Proline, Tryptophan and Two Positive Charges: Designing an Antibody Against a DUF192 Domain

How does an antibody hold a patch that is greasy in one place and charged in the next? That was the problem posed by this site on a DUF192 domain-containing protein from Bacteria. A tryptophan sat exposed between prolines, an arginine and a lysine stood close by, and a small alanine and glycine lined one edge. The tryptophan and prolines called for close nonpolar packing, while the two positive charges called for acidic partners. One binding surface had to supply both.

Everything said here about structure and binding was computed; nothing was measured.

The target sequence was: MSRAERVFGPGPHTLTCDGRAVAPVAVAETSATRGKGLSGTDRVEGALWITRCPSVHMVGMRYPIDVAVVDRDGVVLLVKTIKPWTGGTWFRRHASATVEAPAGAMASWGVVPGSRLAVDRSRAHASGEDR

The starting antibody, heavy chain then light chain, was: VH: EVQLVESGGGLIQPGGSLRLSCAASGLTVSNNYMSWVRQAPGKGLEWVSVIQLNGGTDYADSVKGRFTISRDNSKNTLYLQMNSLRAEDTAVYYCARVKDGWLSWGQGTLVTVSS VL: DIQMTQSPSSLSASVGDRVTITCQASQDILDMLNWYQQKPGKAPKLLIYDATKLHTGVPSRFSGSGSGTDFTFTISSLQPEDIATYYCQQGWEIPLTFGQGTRLEIK

Predicted complex (target, then binder):
């Protein structure tokens, strides 16, 4: 008998890569959600965008993830697959935000250094804003 | 140099209990994913349990509810408490450190469950 | 849980032969597949990690290849000391899982 799988996401917003929608995304903006990240889950659907985070914690992780570090304009500085087994804190210098996703997802979405990532909030787009 | 030394194995009757110990050196048990893996005589390797850095634990279905993994950080020692032992628990039990998803193994300790 | 299917369950070969063992994962695990050698009465010993990388001190006759779900372990020229059982193991997630093993004998 297996235990119930705990899935993070999908988030309510859309992650774009160079303007192209690639995945649903959740945004972690509080110190609690930024610190928790994906810990304690069994997998992630879509992506997690973590604002203003100086470090990534693999503590409590059960599976590998892809991480993209972006600058203030959403330009990808690096992409890396990180395994849970270190369990320690992975520190990111000069990051404005970090995007976490299933391992292998960044490659499948075509995310590379120099790509521009952004969060497209469907409510803002769907609100019927006039020109 | 990393060393993992298991102890506490022996002969026990069905329904009995044993506690295995794994003394670690060259690594800090609380800074690593630590695991127990067993091998029944003539059989393959079977993962038993893991304890994560935050103390979270997981168990194989075959031992869940009967076995408890724990650690004593002051002694740098990993434990496996085995209760309600059955004949099918007979195996060599290995302590292991998980590094980047692969295992560094101890020498093993034999547990025999027989009437 | 990720099931690992290893093939063959046993084989016999002569010194100098090329030996190939395969391992299939029930889901994509990228390159997170490890290979171990276990000699009788001994603990398993890591040979190859992350599908292709030789662990420190492992002779170059051992190699690994593959990614995704299909992986291959090769001994380019079998030596007498290679008598052992070989295991694959996925390093993707908890719980860790192993192939059922391949017993290798020398003719």
């Amino acid at each position: 008998m297996s235990r119930a799988e705990r899935v993070f996401g999908p988030g309510p917003h859309t992650l774009t890569c160079d303007g192209r929608a690639v995945a649903p995304v959740a945004v972690a903006e509080t110190s609690a959600t930024r610190g928790k990240g994906l810990s304690g889950t069994d997998r992630v659907e879509g992506a997690l965008w973590i604002t203003r985070c100086p470090s990534v914690h693999m503590v409590g992780m059960r599976y590998p993830i892809d991480v993209a570090v972006v600058d203030r304009d959403g330009v990808v500085l690096l992409v890396k697959t990180i395994k849970p087994w270190t369990g320690g804190t992975w520190f990111r210098r000069h990051a404005s935000a970090t995007v976490e996703a299933p391992a292998g997802a960044m490659a499948s979405w075509g995310v590379v250094p120099g790509s521009r990532l952004a969060v497209d909030r469907s409510r803002a787009h769907a609100s019927g804003e006039d020109r | 140099e990393v060393q993992l030394v298991e102890s506490g194995g022996g002969l026990i009757q069905p329904g009995g209990s044993l506690r295995l110990s794994c003394a670690a050196s060259g690594l800090t048990v609380s800074n690593n994913y630590m695991s127990w893996v067993r091998q029944a005589p003539g059989k393959g390797l079977e993962w038993v349990s893991v304890i994560q850095l935050n103390g979270g634990t997981d168990y194989a279905d075959s031992v869940k509810g009967r076995f408890t993994i724990s650690r004593d950080n002051s002694k740098n020692t990993l434990y496996l408490q085995m209760n309600s032992l059955r004949a099918e628990d007979t195996a060599v039990y290995y302590c292991a450190r998980v590094k980047d998803g692969w295992l560094s193994w101890g020498q093993g300790t034999l547990v025999t469950v027989s009437s | 849980d990720i099931q690992m299917t290893q093939s063959p369950s046993s084989l016999s070969a002569s010194v100098g032969d090329r030996v190939t063992i395969t391992c299939q994962a029930s889901q994509d695990i990228l390159d997170m597949l490890n290979w171990y050698q276990q000699k009788p009465g001994k603990a398993p010993k890591l040979l190859i990690y992350d599908a292709t990388k030789l662990h420190t001190g492992v002779p170059s006759r051992f190699s690994g290849s593959g990614s995704g779900t299909d992986f291959t372990f090769t001994i380019s020229s079998l030596q007498p000391e290679d008598i052992a059982t070989y295991y694959c193991q996925q390093g993707w997630e908890i719980p860790l899982t192993f192939g059922q093993g391949t017993r290798l004998e020398i003719k």

Residues were numbered sequentially along each chain, with H: for heavy and L: for light; the target's residues are called the target's throughout. In the starting model, H:Y33, H:V98, L:I94 and L:L96 packed against the target's W85. H:D58 formed a salt bridge with the target's R62, and L:D50 formed one with its K83. L:L30 and L:W92 covered the target's A103, and L:M32 lay against its P64 and K83. Each design below carried one mutation and was compared with the current lead, which at the outset was this starting antibody.

1. The first design carried H:D58R, in CDR-H2. For this binder, H:D58R was predicted to hinder binding, by a plain margin. The aspartate had paired with the target's R62 in a salt bridge. The arginine had no reliably modelled contact. A likely reason is charge: the mutation swapped an attractive pair for two positive groups that repel. The starting antibody remained the current lead.

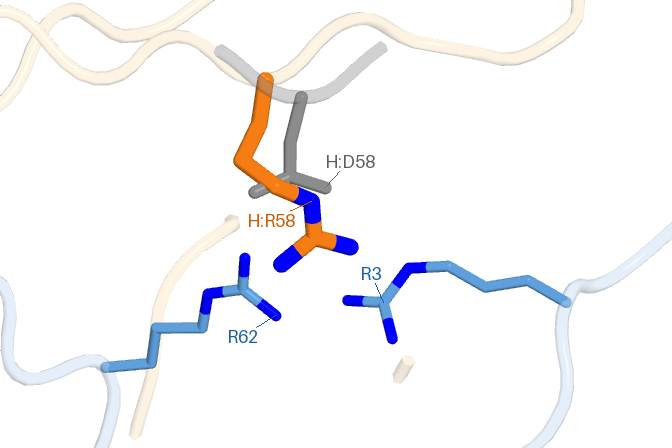
Close-up of H:D58R with the target's R3 and R62; the old side chain is gray, the new one orange and the target's residues blue. Only one of the repeated predictions is pictured each time, with dashes for its possible hydrogen bonds; the description keeps to bonds found in a majority of the models.

2. Next came L:G91N, in CDR-L3. Against the current lead, L:G91N was predicted to lose on binding, and by a wide margin. The glycine had made a hydrogen bond to the target's W85 through its own backbone. With asparagine there, the model no longer placed the residue with confidence. Glycine has no side chain, so the added bulk probably sat badly in a tight spot. The lead did not change.

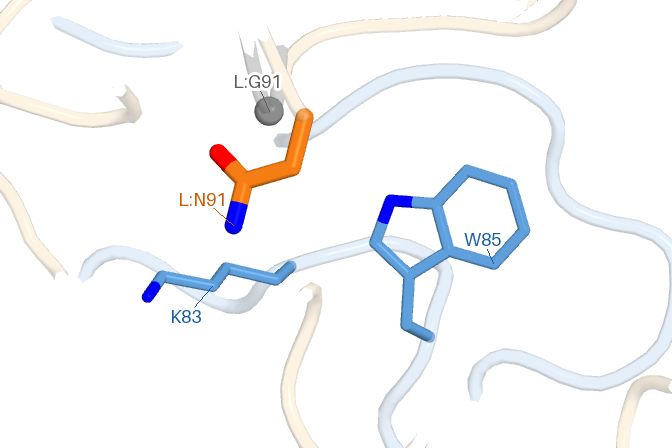
Close-up of L:G91N with the target's K83 and W85.

3. The third design returned to CDR-H2 with H:D58G. Once H:D58G was introduced, the predicted interaction between this binder and the target weakened plainly. The salt bridge to the target's R62 went with the aspartate side chain, and the glycine was given no dependable contact in its place. This mutation added no repulsive charge; it only took the acid away. The loss therefore suggests that the negative charge itself was useful. The starting antibody stayed in the lead.

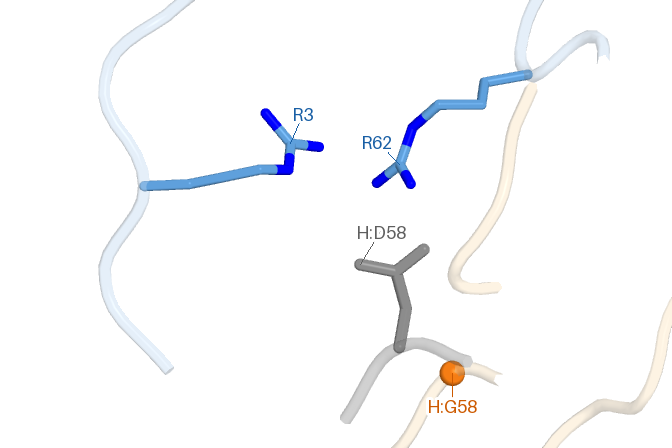
Close-up of H:D58G with the target's R3 and R62.

4. L:G91S put a smaller polar side chain at the CDR-L3 glycine. For this binder, L:G91S was predicted to hinder binding, a plain loss where asparagine's had been large. Here too, the backbone hydrogen bond to the target's W85 gave way to an uncertain placement. The smaller loss with the smaller side chain fits the idea that space was short at this position, though two substitutions cannot prove it. The lead stood.

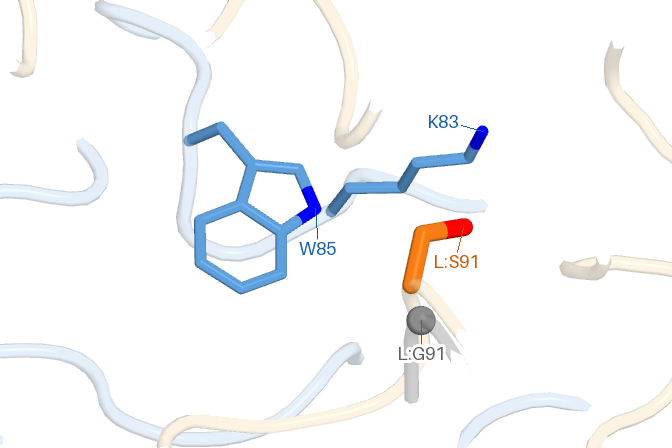
Close-up of L:G91S with the target's K83 and W85.

5. L:I94W, also in CDR-L3, offered a large aromatic ring to a site that already contained a tryptophan. Against the current lead, L:I94W was predicted to lose on binding, by a wide margin. The isoleucine had packed on the target's R62 and W85, and it shared a backbone-to-backbone hydrogen bond with R62. None of this was confidently retained with tryptophan. The ring was probably too big for a space that isoleucine had filled. The lead was kept.

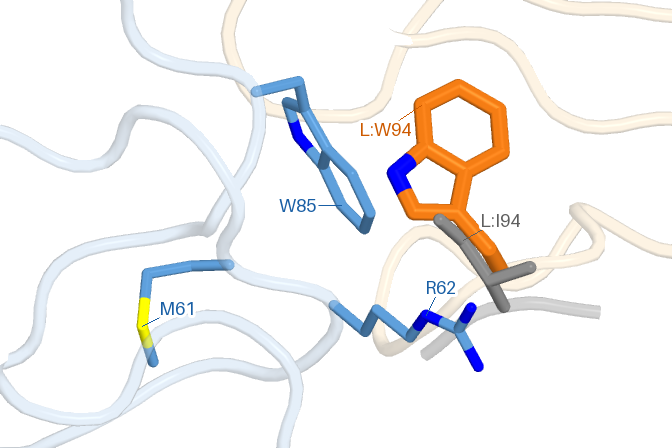
Close-up of L:I94W with the target's M61, R62 and W85.

6. In CDR-H3, H:D100V replaced an acid with a nonpolar side chain. Once H:D100V was introduced, the predicted interaction between this binder and the target weakened greatly. H:D100 had made a hydrogen bond to the target's K83, but through its backbone, which valine also has. Loss of the aspartate side chain therefore does not directly explain the loss of that contact. Removing a negative charge near a lysine may have contributed. The starting antibody still led.

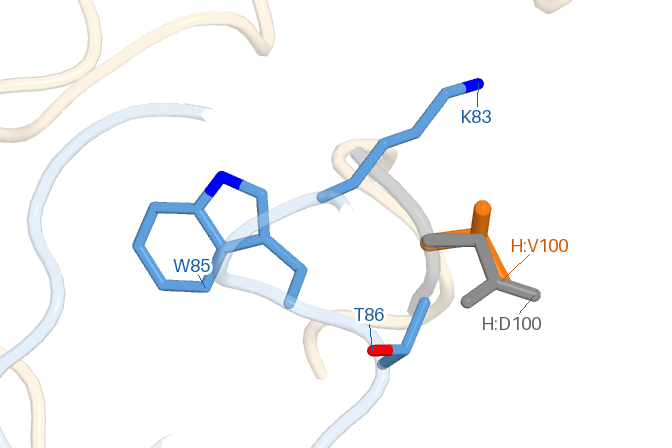
Close-up of H:D100V with the target's K83, W85 and T86.

7. H:D58P brought proline to the position facing the target's R62. For this binder, H:D58P was predicted to hinder binding severely. The salt bridge disappeared, as it had with arginine and glycine, and the model gave no trustworthy position for the proline. Loss of the acid is again the simplest partial explanation. The contacts do not show why proline fared so much worse than glycine. The lead was unchanged.

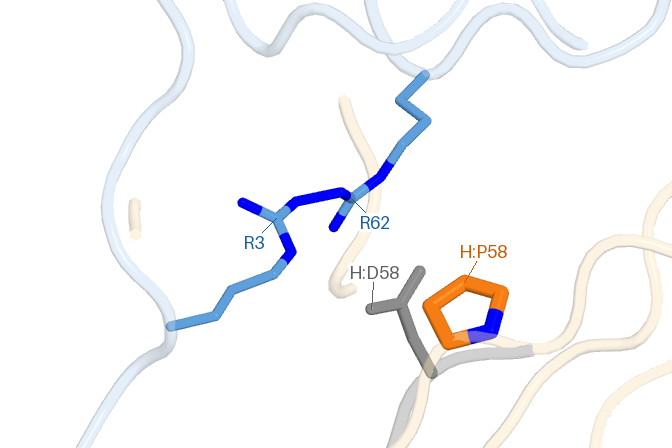
Close-up of H:D58P with the target's R3 and R62.

8. H:G101S added a small polar side chain in CDR-H3. Against the current lead, H:G101S was predicted to lose on binding, by a wide margin. That was a large effect for a residue that had made only slight contact with the target's W85. The serine's own placement was unclear, so the contacts explain little. One possibility is that even a small side chain was too much here. The mutation was not carried forward.

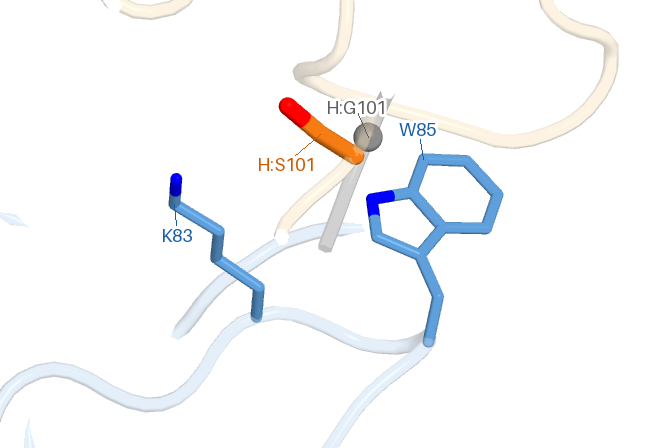
Close-up of H:G101S with the target's K83 and W85.

9. L:L30I, in CDR-L1, exchanged one nonpolar side chain for another with the same number of atoms. Once L:L30I was introduced, the predicted interaction between this binder and the target weakened plainly. Leucine had packed on the target's A103; isoleucine showed no contact the model could vouch for. Since size and polarity were matched, the difference in shape is the likeliest cause. The starting antibody continued as the lead.

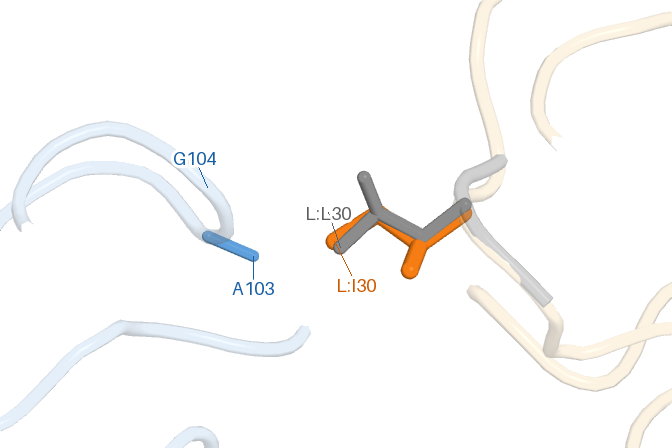
Close-up of L:L30I with the target's A103 and G104.

10. H:Y33F, in CDR-H1, removed a single hydroxyl group. For this binder, H:Y33F was predicted to help binding, by a plain margin. The tyrosine side chain had made a hydrogen bond to the backbone of the target's P84 while packing on P84 and W85. Phenylalanine gave up the hydrogen bond and kept the packing. Perhaps burying the polar hydroxyl had cost more than its hydrogen bond returned, in surroundings that were largely nonpolar. The design with H:F33 became the current lead.

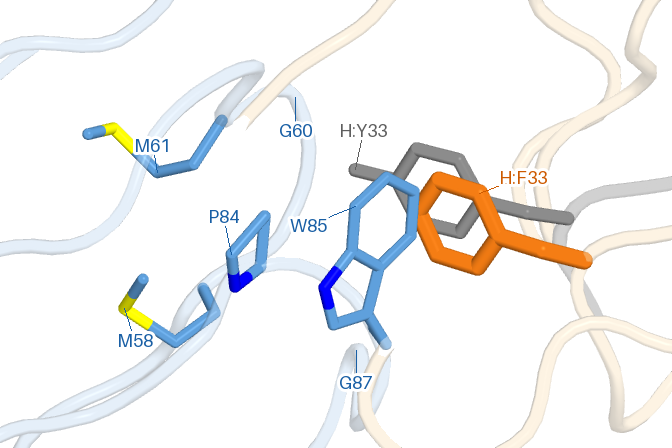
Close-up of H:Y33F with the target's M58, G60, M61, P84, W85 and G87.

11. H:D58R was then tried again, this time alongside H:F33. Against the new lead, H:D58R was predicted to lose on binding, by a wide margin. The salt bridge between H:D58 and the target's R62 was still present in the lead, and arginine once more had no contact modelled with confidence. Repulsion between like charges remains the natural reading. The contacts do not show why the loss was larger than in the first test. The H:F33 design kept its place.

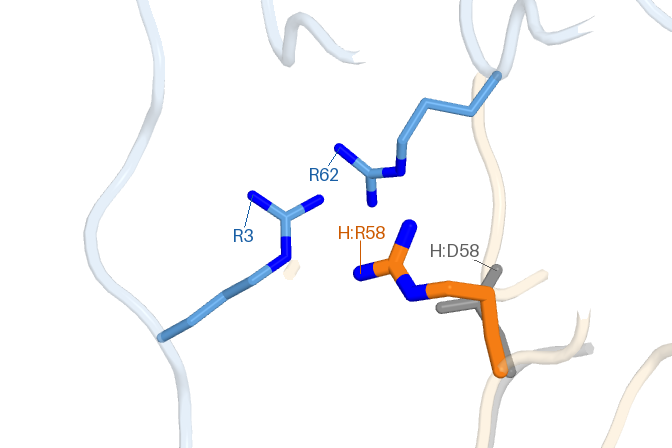
Close-up of H:D58R, tested in the H:F33 background, with the target's R3 and R62.

12. H:V98I, in CDR-H3, lengthened a nonpolar side chain by one carbon. Once H:V98I was introduced, the predicted interaction between this binder and the target weakened greatly. Valine had packed on the target's W85, but the longer isoleucine could not be placed there reliably. The polarity was unchanged, so the extra size is the probable culprit. The lead did not move.

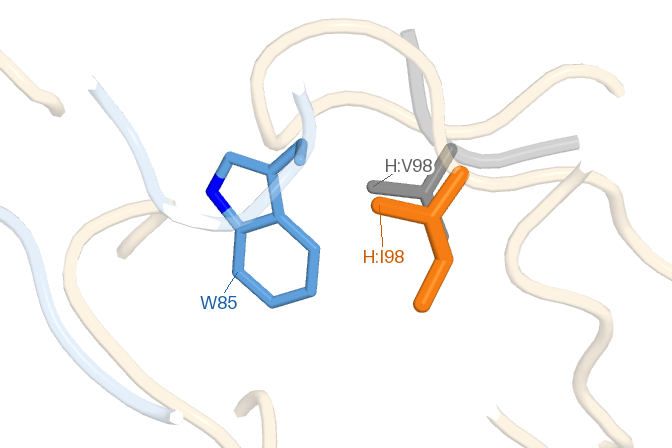
Close-up of H:V98I with the target's W85.

13. L:P95S, in CDR-L3, replaced a proline that had made no steady contact with the target. For this binder, L:P95S was predicted to help binding, by a plain margin. The serine itself only grazed the target's R62. Nearby, L:I94 gained packing on the target's P84, while the backbone hydrogen bond from H:D100 to K83 was lost. Serine is less rigid than proline, which may have let L:I94 settle better, but the mixed contacts leave this uncertain. The design with H:F33 and L:S95 became the current lead.

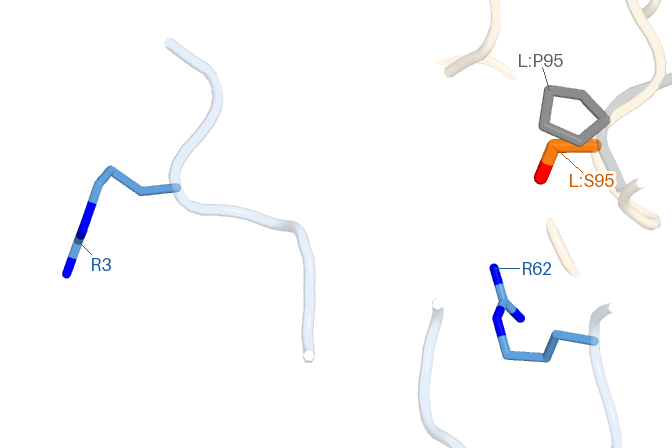
Close-up of L:P95S with the target's R3 and R62.

14. L:L30F, in CDR-L1, tried an aromatic ring against the target's small residues. Against the current lead, L:L30F was predicted to lose on binding, by a wide margin. Leucine had packed on the target's A103 and G104, and phenylalanine was modelled packing on the same two. The contact list therefore does not explain the drop. The bulkier ring may simply have fitted less well. Leucine was retained.

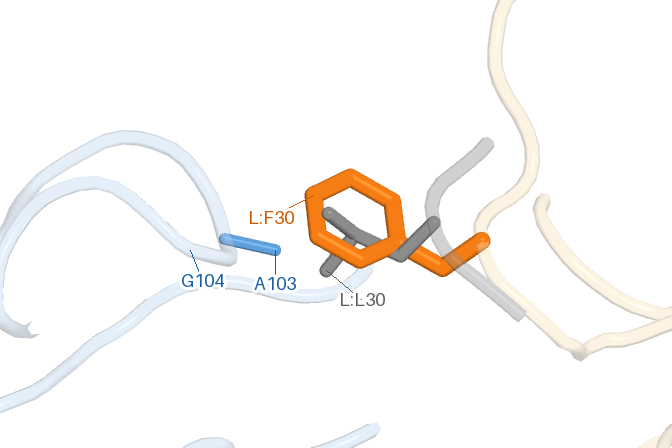
Close-up of L:L30F with the target's A103 and G104.

15. L:E93T, in CDR-L3, exchanged an acid for a smaller, uncharged side chain. Once L:E93T was introduced, the predicted interaction between this binder and the target persisted essentially unaltered. The glutamate had made only light contact with the target's R62 and W85. The threonine touched those two just as lightly, along with Y63. With so little contact on either side of the change, a near tie is unsurprising. The lead kept its glutamate.

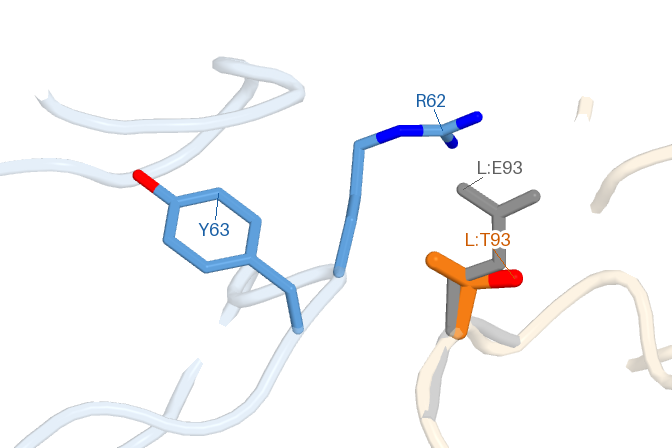
Close-up of L:E93T with the target's R62 and Y63.

The overall best was therefore the starting antibody with H:Y33F + L:P95S, predicted to bind far better than the start. Its interface was modelled with moderate confidence.

The best design, heavy chain then light chain, was: VH: EVQLVESGGGLIQPGGSLRLSCAASGLTVSNNFMSWVRQAPGKGLEWVSVIQLNGGTDYADSVKGRFTISRDNSKNTLYLQMNSLRAEDTAVYYCARVKDGWLSWGQGTLVTVSS VL: DIQMTQSPSSLSASVGDRVTITCQASQDILDMLNWYQQKPGKAPKLLIYDATKLHTGVPSRFSGSGSGTDFTFTISSLQPEDIATYYCQQGWEISLTFGQGTRLEIK

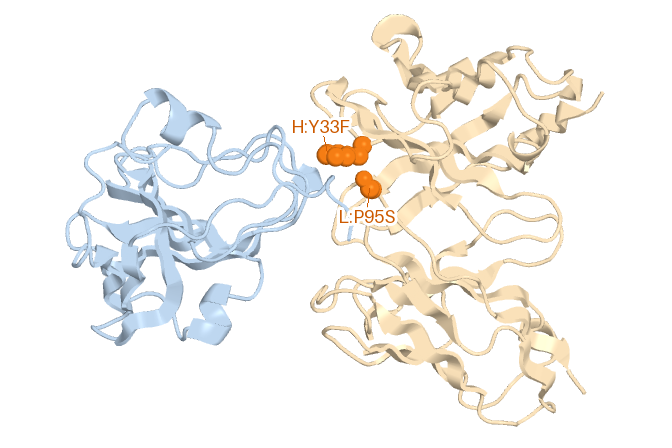
The whole final complex, with the target pale blue, the binder pale orange and the side chains that differ from the start shown as orange spheres.

So what did this target want from a binder? The predictions favored a nonpolar surface around the target's W85 and P84. H:F33, H:V98, L:I94 and L:L96 supplied it in the best design. At H:33 an aromatic ring without a hydroxyl was preferred. At H:98 and L:94 the larger side chains tested were disfavored, so more bulk was not a safe route to more binding.

They also favored an acid at H:58, facing the target's R62; arginine, glycine and proline all lost there. L:D50 made a similar salt bridge with the target's K83, though no mutation tested it. Leucine suited L:30, beside the target's A103 and G104, better than isoleucine or phenylalanine. Glycine was preferred at L:91 and H:101, where every added side chain tested was unfavorable.

Two lessons carry more doubt. H:D100 was better than valine in the starting antibody, yet its hydrogen bond to the target's K83 was absent from the best design, so that contact alone cannot account for the preference. And serine at L:95 helped without a firm contact of its own, which makes its benefit a prediction still in search of a clear explanation.